How does an antibody hold a helical surface where exposed hydrophobic side chains lie among lysines and arginines? It has to cover the greasy parts while accommodating charges that are costly to take out of water. That is the problem posed by this site on large ribosomal subunit protein uL29 from Alkaliphilus metalliredigens.

Target sequence: MKTNELRDMTDVELNQKLSDLKSELFNLRFQLATGQLENPLRIRNVRKDIARLKTILRENELKQVRA

Starting antibody Fv: VH: QVQLVQSGAEVKKPGASVKVSCKASGYTLTYYPINWVRQAPGQGLEWMGWIYPGNGRTDYAQKVQGRVTMTADTSTSTAYMDLRSLRSDDTAVYYCARMVNDDDLRGMDVWGQGTTVTVSS VL: DIVMTQTPLSLSVTPGQPASISCKSSQSLYVSNLGNFFYWYLQKPGQPPQLLIYEASNRASGVPDRFSGSGSGTDFTLKISRVEAEDVGIYYCMQSLRLPYTFGQGTKVEIK

Modelled complex:
Amino acid sequence: MKTNELRDMTDVELNQKLSDLKSELFNLRFQLATGQLENPLRIRNVRKDIARLKTILRENELKQVRA
Amino acid sequence: QVQLVQSGAEVKKPGASVKVSCKASGYTLTYYPINWVRQAPGQGLEWMGWIYPGNGRTDYAQKVQGRVTMTADTSTSTAYMDLRSLRSDDTAVYYCARMVNDDDLRGMDVWGQGTTVTVSS
Amino acid sequence: DIVMTQTPLSLSVTPGQPASISCKSSQSLYVSNLGNFFYWYLQKPGQPPQLLIYEASNRASGVPDRFSGSGSGTDFTLKISRVEAEDVGIYYCMQSLRLPYTFGQGTKVEIK
């Protein structure tokens, strides 16, 4: 997921993507917890994407306060 | 601030059911699982199950499988635990707890105040 | 089920002295690239449990730096460098690697 693509999204779109990523993370965590997940790197990658989305949403919030 | 506020104490007879509520505020209920953990008097903590309110998925501890249903109402930001066919050894304090598992695997970082359920004949 | 075994089960500490609690898991809680699925909780008298340490060694928000967690895999330790009166309660370790999630038996910490 590229940062430039995320920065072109609206807050509504970013929040929807965040919700989708959290659902994916839950499913991967469930697979881990039941011994079914073969590649834990998928969890790490989704966590990184969530962190990036949160950062962009926080930056957008700060721009609105300053403006 | 993030809070989980539970319903009040319950006194039940064996064979009855109890439904405990857990109202979330300060965050979006659908983002994180809600775990239910109970503690019998003078005993340790026992995980009962979880629900992911984002999609309604649940998993229950084997000891309570078949007697418990966990649900969530996203419109009221409230999770529920319904325990049926109560026995005297279900006497416990029941806690709900939010499980944060995204960027740092924080675990059960916010807990409700607890709901005492007493089952006596 | 992953069994979590705490030692000691009871600890009486003079104020200002250190305390140490051990927790052993029946299976490794370490996952490459993710870390240890291991936590410490404190339950003060009359209160719900509260998170102290997550991922074996990270202090939760608002937890004083006199609390430290260490260990990896199957062996974990919680240390309190200088026990204070507000630290009284029952300490639980927990794992979240495999369902069902499981807790240790608890360690009661008292001031003598």
């Amino acid at each position: 997921m590229k940062t430039n693509e995320l920065r072109d999204m609206t807050d509504v779109e970013l929040n929807q993507k965040l919700s989708d990523l959290k659902s994916e993370l839950f499913n991967l965590r469930f697979q881990l917890a039941t011994g079914q997940l073969e590649n834990p790197l998928r969890i790490r990658n989704v966590r990184k994407d969530i962190a990036r989305l949160k950062t962009i949403l926080r930056e957008n919030e700060l721009k609105q306060v300053r403006a | 601030q993030v809070q989980l506020v539970q319903s009040g104490a319950e006194v039940k007879k064996p064979g009855a059911s109890v439904k405990v509520s857990c109202k979330a505020s300060g965050y979006t209920l659908t983002y994180y699982p809600i775990n239910w953990v109970r503690q019998a008097p003078g005993q340790g903590l026992e995980w009962m199950g979880w629900i992911y309110p984002g999609n309604g998925r649940t998993d229950y501890a084997q000891k309570v499988q078949g007697r418990v249903t966990m649900t969530a109402d996203t419109s009221t930001s409230t999770a529920y635990m319904d325990l049926r066919s109560l026995r005297s050894d279900d006497t416990a304090v029941y806690y709900c707890a939010r499980m944060v598992n995204d960027d740092d695997l924080r675990g059960m970082d916010v807990w409700g105040q607890g709901t005492t359920v007493t089952v006596s004949s | 089920d992953i069994v979590m075994t705490q030692t000691p089960l009871s600890l009486s500490v003079t104020p200002g002295q250190p305390a140490s609690i051990s927790c052993k898991s029946s299976q490794s809680l370490y996952v490459s690239n993710l870390g240890n699925f291991f936590y410490w909780y404190l339950q003060k008298p009359g209160q719900p449990p509260q998170l102290l340490i997550y991922e074996a060694s990270n202090r939760a928000s608002g937890v004083p730096d006199r609390f430290s967690g260490s260990g990896s895999g199957t062996d974990f330790t919680l240390k309190i460098s200088r026990v204070e009166a507000e630290d009284v309660g029952i300490y639980y370790c927990m794992q979240s690697l495999r369902l069902p999630y499981t807790f240790g038996q608890g360690t009661k910490v008292e001031i003598k």

Every structure and binding outcome here comes from computational prediction, and none from experiment. Numbering runs sequentially along each chain rather than by an antibody scheme. Binder residues are marked heavy or light, and unmarked residues belong to the target.

At the start, CDR-H2 covers F26 and F30, CDR-H3 reaches K22, R29, R47 and K54, and the light chain lies against L32, A33 and the stretch from P40 to R44. Each variant is compared with the working design, the best one so far.

What happens with heavy Y52W + light R98Y, which enlarges a ring in CDR-H2 and adds one to CDR-L3?

Result: A predicted loss. Heavy W52 still lies against S23 and F26 and reaches K22, but lacks the tyrosine's hydrogen bond to the S23 backbone. Light Y98 gives up the arginine's bond to the L32 backbone and only grazes A33. The binder also shifts on the target, and either substitution could be responsible.

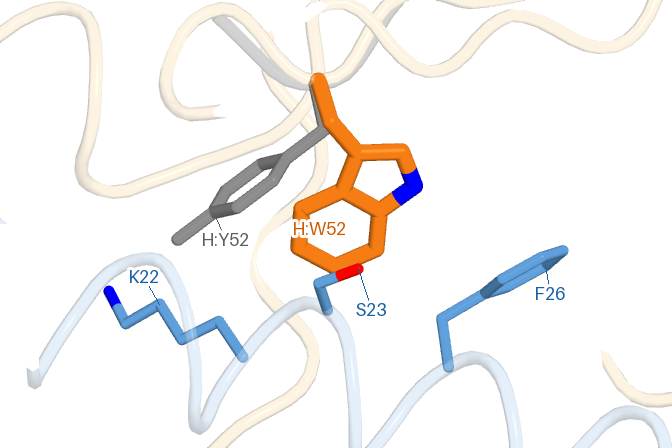
Heavy Y52W near K22, S23 and F26, with the old binder laid onto the new pose (old side chain gray, new orange, target residues blue). In every panel, a dashed line is a polar contact in that particular model; the text follows the consensus of the predictions, so the two can differ.

How does the design respond to heavy P33S + heavy Y52R + light L97I?

Result: It underperforms badly in silico. Heavy P33 and heavy Y52 normally rest on F26, and light L97 on L32. The variant cannot be placed reliably, so its contacts are unknown, although surrounding F26 with more polar groups is a plausible cost.

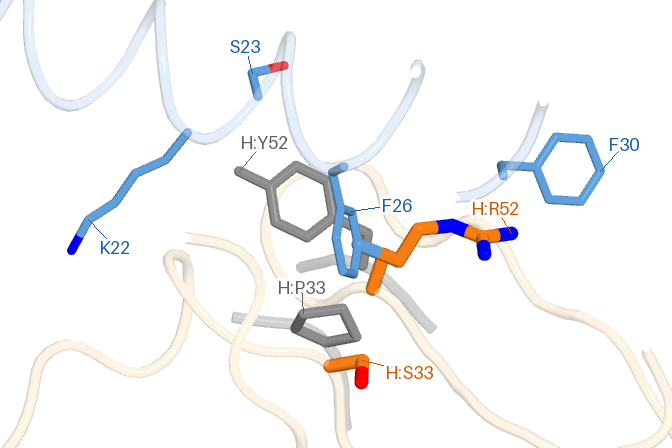
Heavy Y52R + heavy P33S, shown with K22, S23, F26 and F30.

What about three smaller side chains, heavy Y52L + heavy D104S + light V31S?

Result: A large predicted loss, again without a dependable pose. The substitutions remove the ring against S23 and F26, an acid at the fringe of R47, and the valine on P40. Heavy position 52 may need a flat ring, but it has not changed alone.

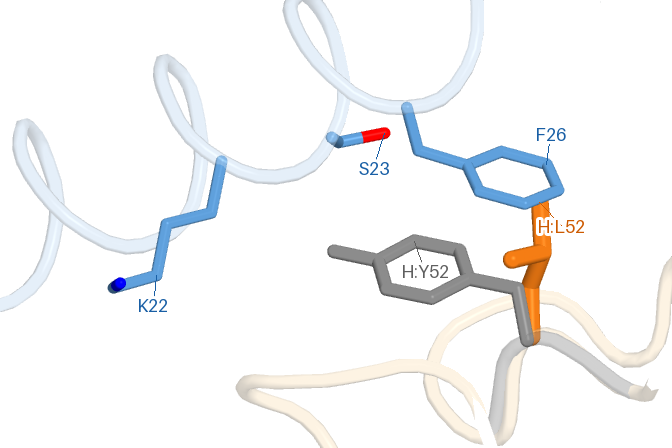
Heavy Y52L laid onto the earlier design's pose, beside K22, S23 and F26.

How do the aliphatic substitutions heavy W50L + light R98L + light L99V fare?

Result: They underperform by a wide margin in silico. In the working design, heavy W50 spans F26 and F30, light L99 covers F30 and A33, and light R98 bonds to the L32 backbone. No trustworthy complex emerges, perhaps because the smaller residues leave the two phenylalanines poorly covered.

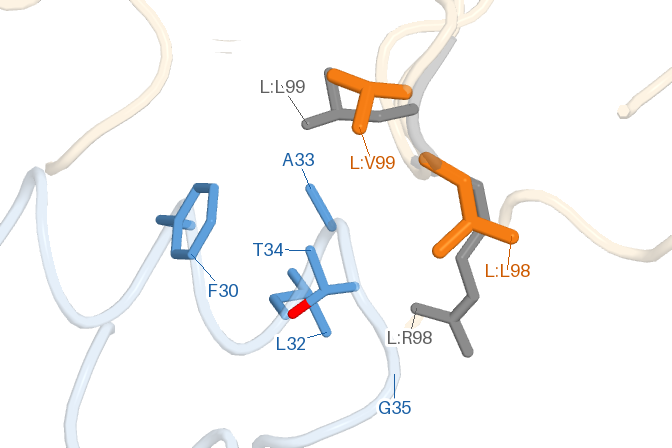
Light R98L + light L99V laid onto the earlier design's pose, near F30, L32 and A33.

What follows from heavy L105M + light V31S + light F37L, in CDR-H3 and CDR-L1?

Result: The prediction is a loss. Heavy M105 keeps the contact with R47 and adds R29, but light S31 leaves P40, and light L37 scarcely reaches R29 and L32, where the phenylalanine sat. Light N33 also loses its hydrogen bond to R44. Thinner light-chain packing probably outweighs anything the methionine adds.

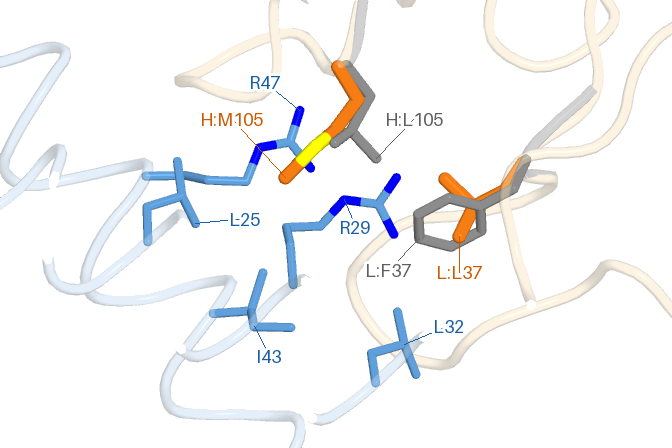
Heavy L105M + light F37L among L25, R29, L32, I43 and R47.

Where does heavy N55T + heavy D103Y take the design?

Result: It underperforms in silico. Heavy position 55 is peripheral with either residue. Heavy Y103 retains the backbone hydrogen bond to R47 and adds a bond to K54, while heavy D102 leaves I50. These contacts do not clearly explain the loss, though removing an acid from a basic neighbourhood may matter.

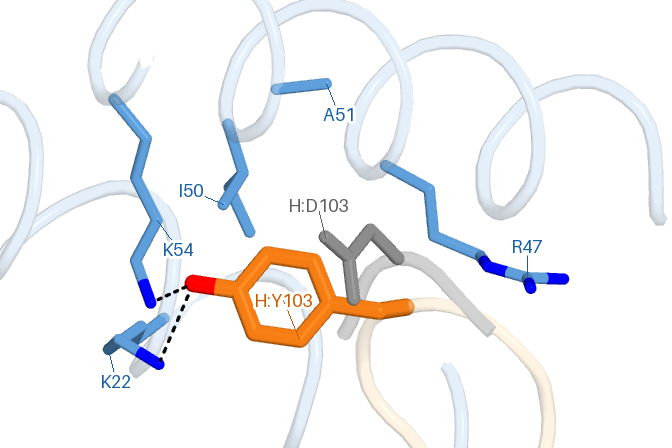
Heavy D103Y with K22, R47, I50, A51 and K54.

What of heavy Y52F + heavy N101D, which removes a hydroxyl and turns an amide into an acid?

Result: A predicted gain, and both substitutions enter the working design. Heavy D101 stays against R29 and now forms a salt bridge with it. Heavy F52 keeps the ring on S23 and F26 without the hydrogen bond, so that bond appears dispensable. The new charge pair is the likelier source of the gain, which comes despite some lost contact with K22 and R47, but neither substitution is tested alone.

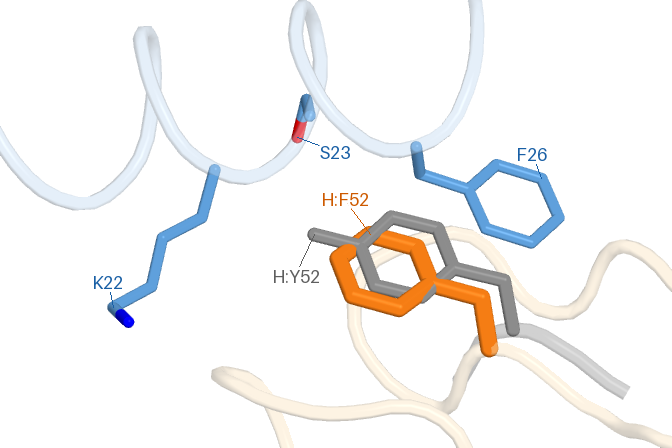
Heavy Y52F beside K22, S23 and F26.

How does CDR-L3 take to light L97Y + light R98I?

Result: The variant underperforms in silico. Light Y97 sits on L32 as the leucine did, while light I98 trades the hydrogen bond to the L32 backbone for nonpolar contact with A33. The trade may be a poor one, or these bulky residues may simply fit the loop less well.

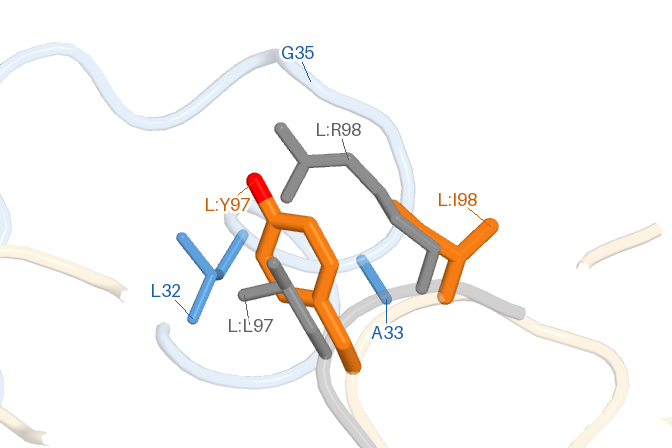
Light R98I + light L97Y near L32, A33 and G35.

What should we expect from heavy R57K + heavy D103E + light N33E?

Result: This combination outperforms the working design in silico, and all three are carried forward. Light E33 stays on L41 and turns a hydrogen bond to R44 into a salt bridge. Heavy K57 drops the bond to N27 but lies across F30 as well as F26. Heavy E103 preserves the salt bridge that the aspartate makes with K54 by this stage, and exchanges a backbone bond to R47 for contact with A51. Charge pairing and aromatic coverage could both contribute.

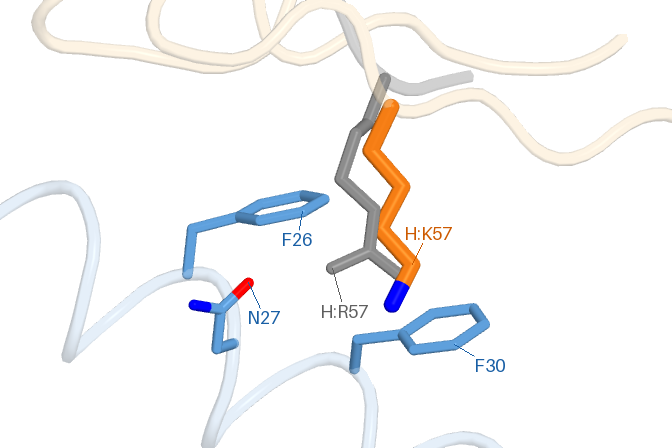
Heavy R57K with F26, N27 and F30.

And if we reverse a charge and shorten a side chain, with heavy K57E + light L34V?

Result: A loss is predicted. Heavy E57 touches F26 but no longer F30, and light V34 retains P40 and I43 but falls short of R44. Both substitutions shed packing, and the new acid finds no basic partner that might compensate.

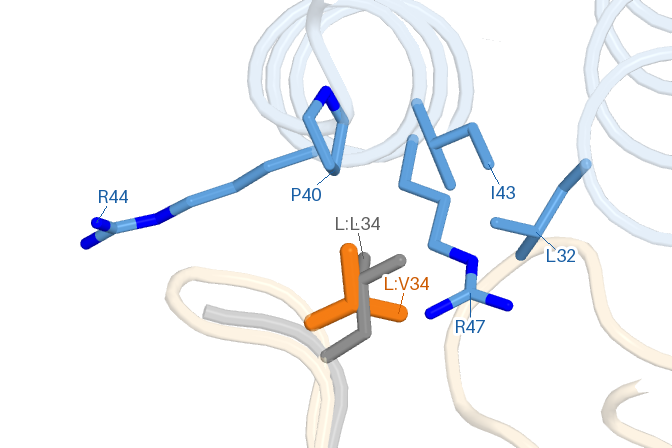
Light L34V among L32, P40, I43, R44 and R47.

What does heavy Y31D, in CDR-H1, do on its own?

Result: Predicted binding is essentially unchanged, and the tyrosine stays. The aspartate forms a salt bridge with K22 but abandons L18 and S19. Meanwhile, K22 loses its hydrogen bond with heavy Y32 and its salt bridge with heavy D102. The new acid seems merely to take over a lysine that already has partners.

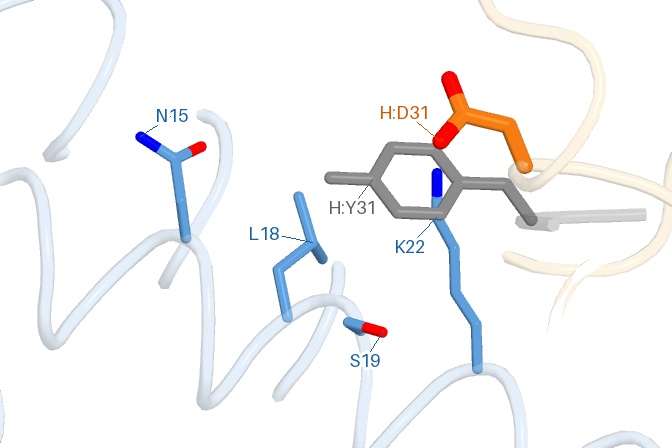
Heavy Y31D beside N15, L18, S19 and K22.

How do three aromatic rings compare, in heavy D101Y + heavy E103Y + light L97F?

Result: They bring a predicted loss. Heavy Y101 spreads over L25, F26 and R29, and heavy Y103 makes a backbone hydrogen bond to R47, but the acids' salt bridges to R29 and K54 disappear. Light F97 only brushes L32, where the leucine was seated. The added packing apparently cannot repay these losses.

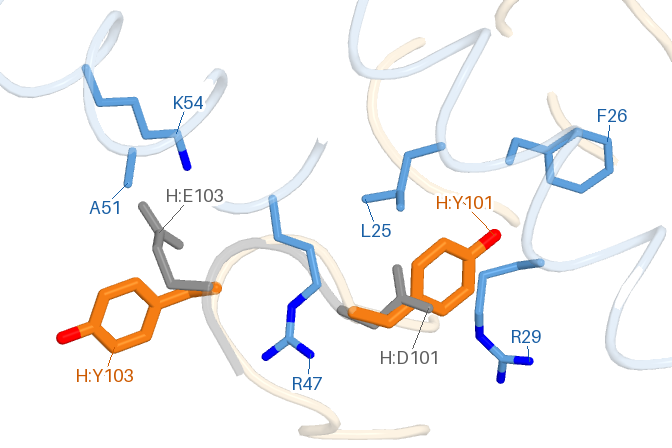
Heavy D101Y + heavy E103Y with L25, F26, R29, R47 and K54.

What comes of light S96D alone, in CDR-L3?

Result: It outperforms in silico and joins the working design. Light D96 keeps the serine's backbone hydrogen bond to R29 and adds a salt bridge. CDR-H3 adjusts too: heavy D101 gains L25 and a salt bridge with R47, while heavy E103 loses its bridge to K54 and heavy R106 comes close to the like-charged R47. Here the credit belongs to one substitution, probably because the broad guanidinium group of R29 can accept a second acid without releasing the first.

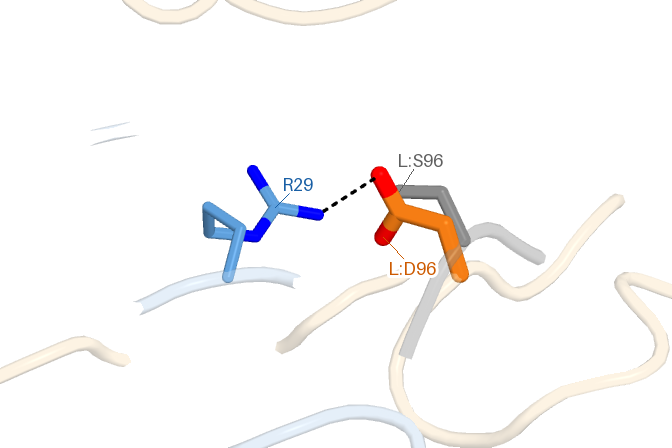
Light S96D next to R29.

What about polar residues next door, light L97K + light R98S?

Result: The prediction is about level, so neither is kept. Both new residues make only glancing contact, giving up the packing and hydrogen bond at L32, while light V31 picks up contact with that leucine. This suggests that the bond from light R98 is not essential, and cannot by itself explain the earlier losses involving that position.

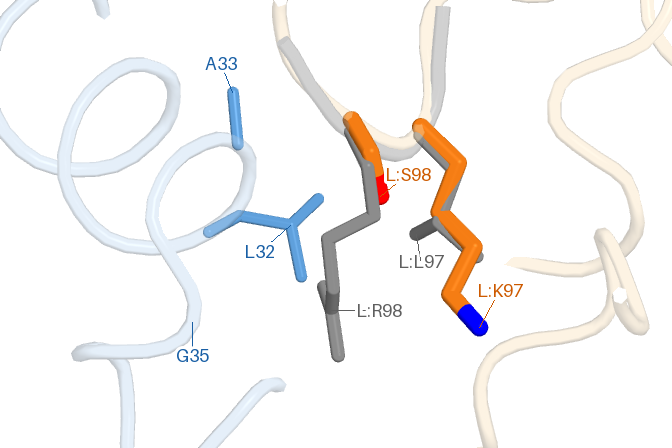
Light L97K + light R98S near L32, A33 and G35.

Which way does heavy Y31S + heavy N55L + light L34R move the design?

Result: Toward a large predicted loss. Light R34 leaves P40 and R44 and, although it touches I43 and R47, brings positive charge close to R29 and R47. Heavy S31 loses L18 and S19, while heavy L55 gains S23. Repulsion is the likeliest cause, though the substitutions are not separated.

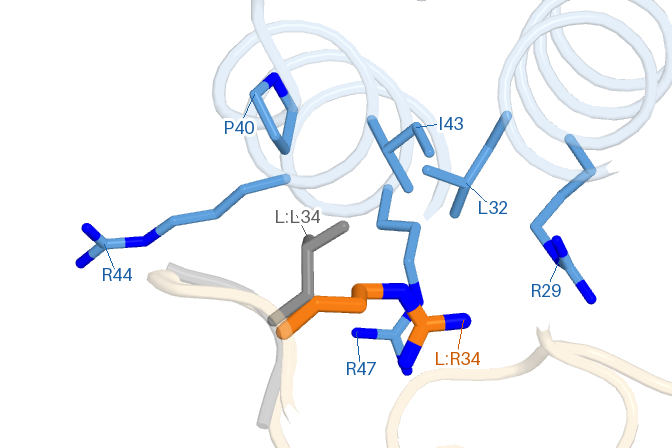
Light L34R among R29, P40, I43, R44 and R47.

The best design overall is therefore heavy Y52F + heavy R57K + heavy N101D + heavy D103E + light N33E + light S96D. It far outperforms the start in silico, with a confidently modelled interface.

Final sequence: VH: QVQLVQSGAEVKKPGASVKVSCKASGYTLTYYPINWVRQAPGQGLEWMGWIFPGNGKTDYAQKVQGRVTMTADTSTSTAYMDLRSLRSDDTAVYYCARMVDDEDLRGMDVWGQGTTVTVSS VL: DIVMTQTPLSLSVTPGQPASISCKSSQSLYVSELGNFFYWYLQKPGQPPQLLIYEASNRASGVPDRFSGSGSGTDFTLKISRVEAEDVGIYYCMQDLRLPYTFGQGTKVEIK

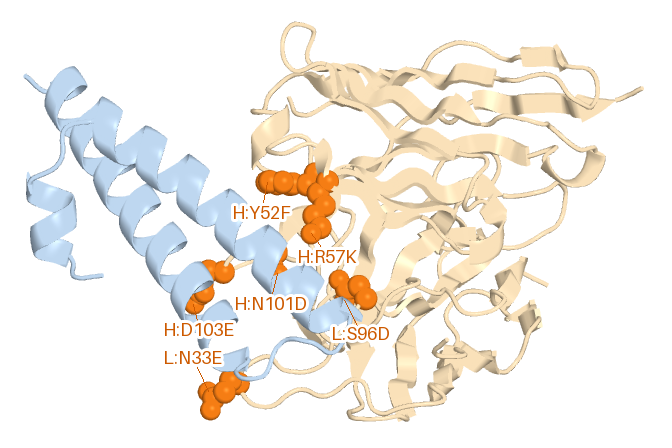
The whole final complex, with the target pale blue, the binder pale orange and the side chains that differ from the start as orange spheres.

So what does this target want from a binder? The predictions favor acids placed against its basic residues: light D96 and heavy D101 at R29, heavy D101 also at R47, light E33 at R44, and heavy D102 between K22 and K54. Of these, only light D96 is tested in isolation.

They also favor keeping the hydrophobic patches covered. Heavy P33, heavy W50, a six-membered aromatic ring at heavy 52, the long chain of heavy K57 and light L99 surround F26 and F30. Light V31 and light L34 supply aliphatic cover around P40, and light F37 lays a ring against R29 and L32. Heavy 31 and light 97 and 98 tolerate some polar replacements.

The predictions argue against shrinking the central packing residues, exchanging the CDR-H3 acids for tyrosines, or placing a positive charge at light 34. An extra acid is expected to help most when it adds a salt bridge while leaving the surrounding packing intact.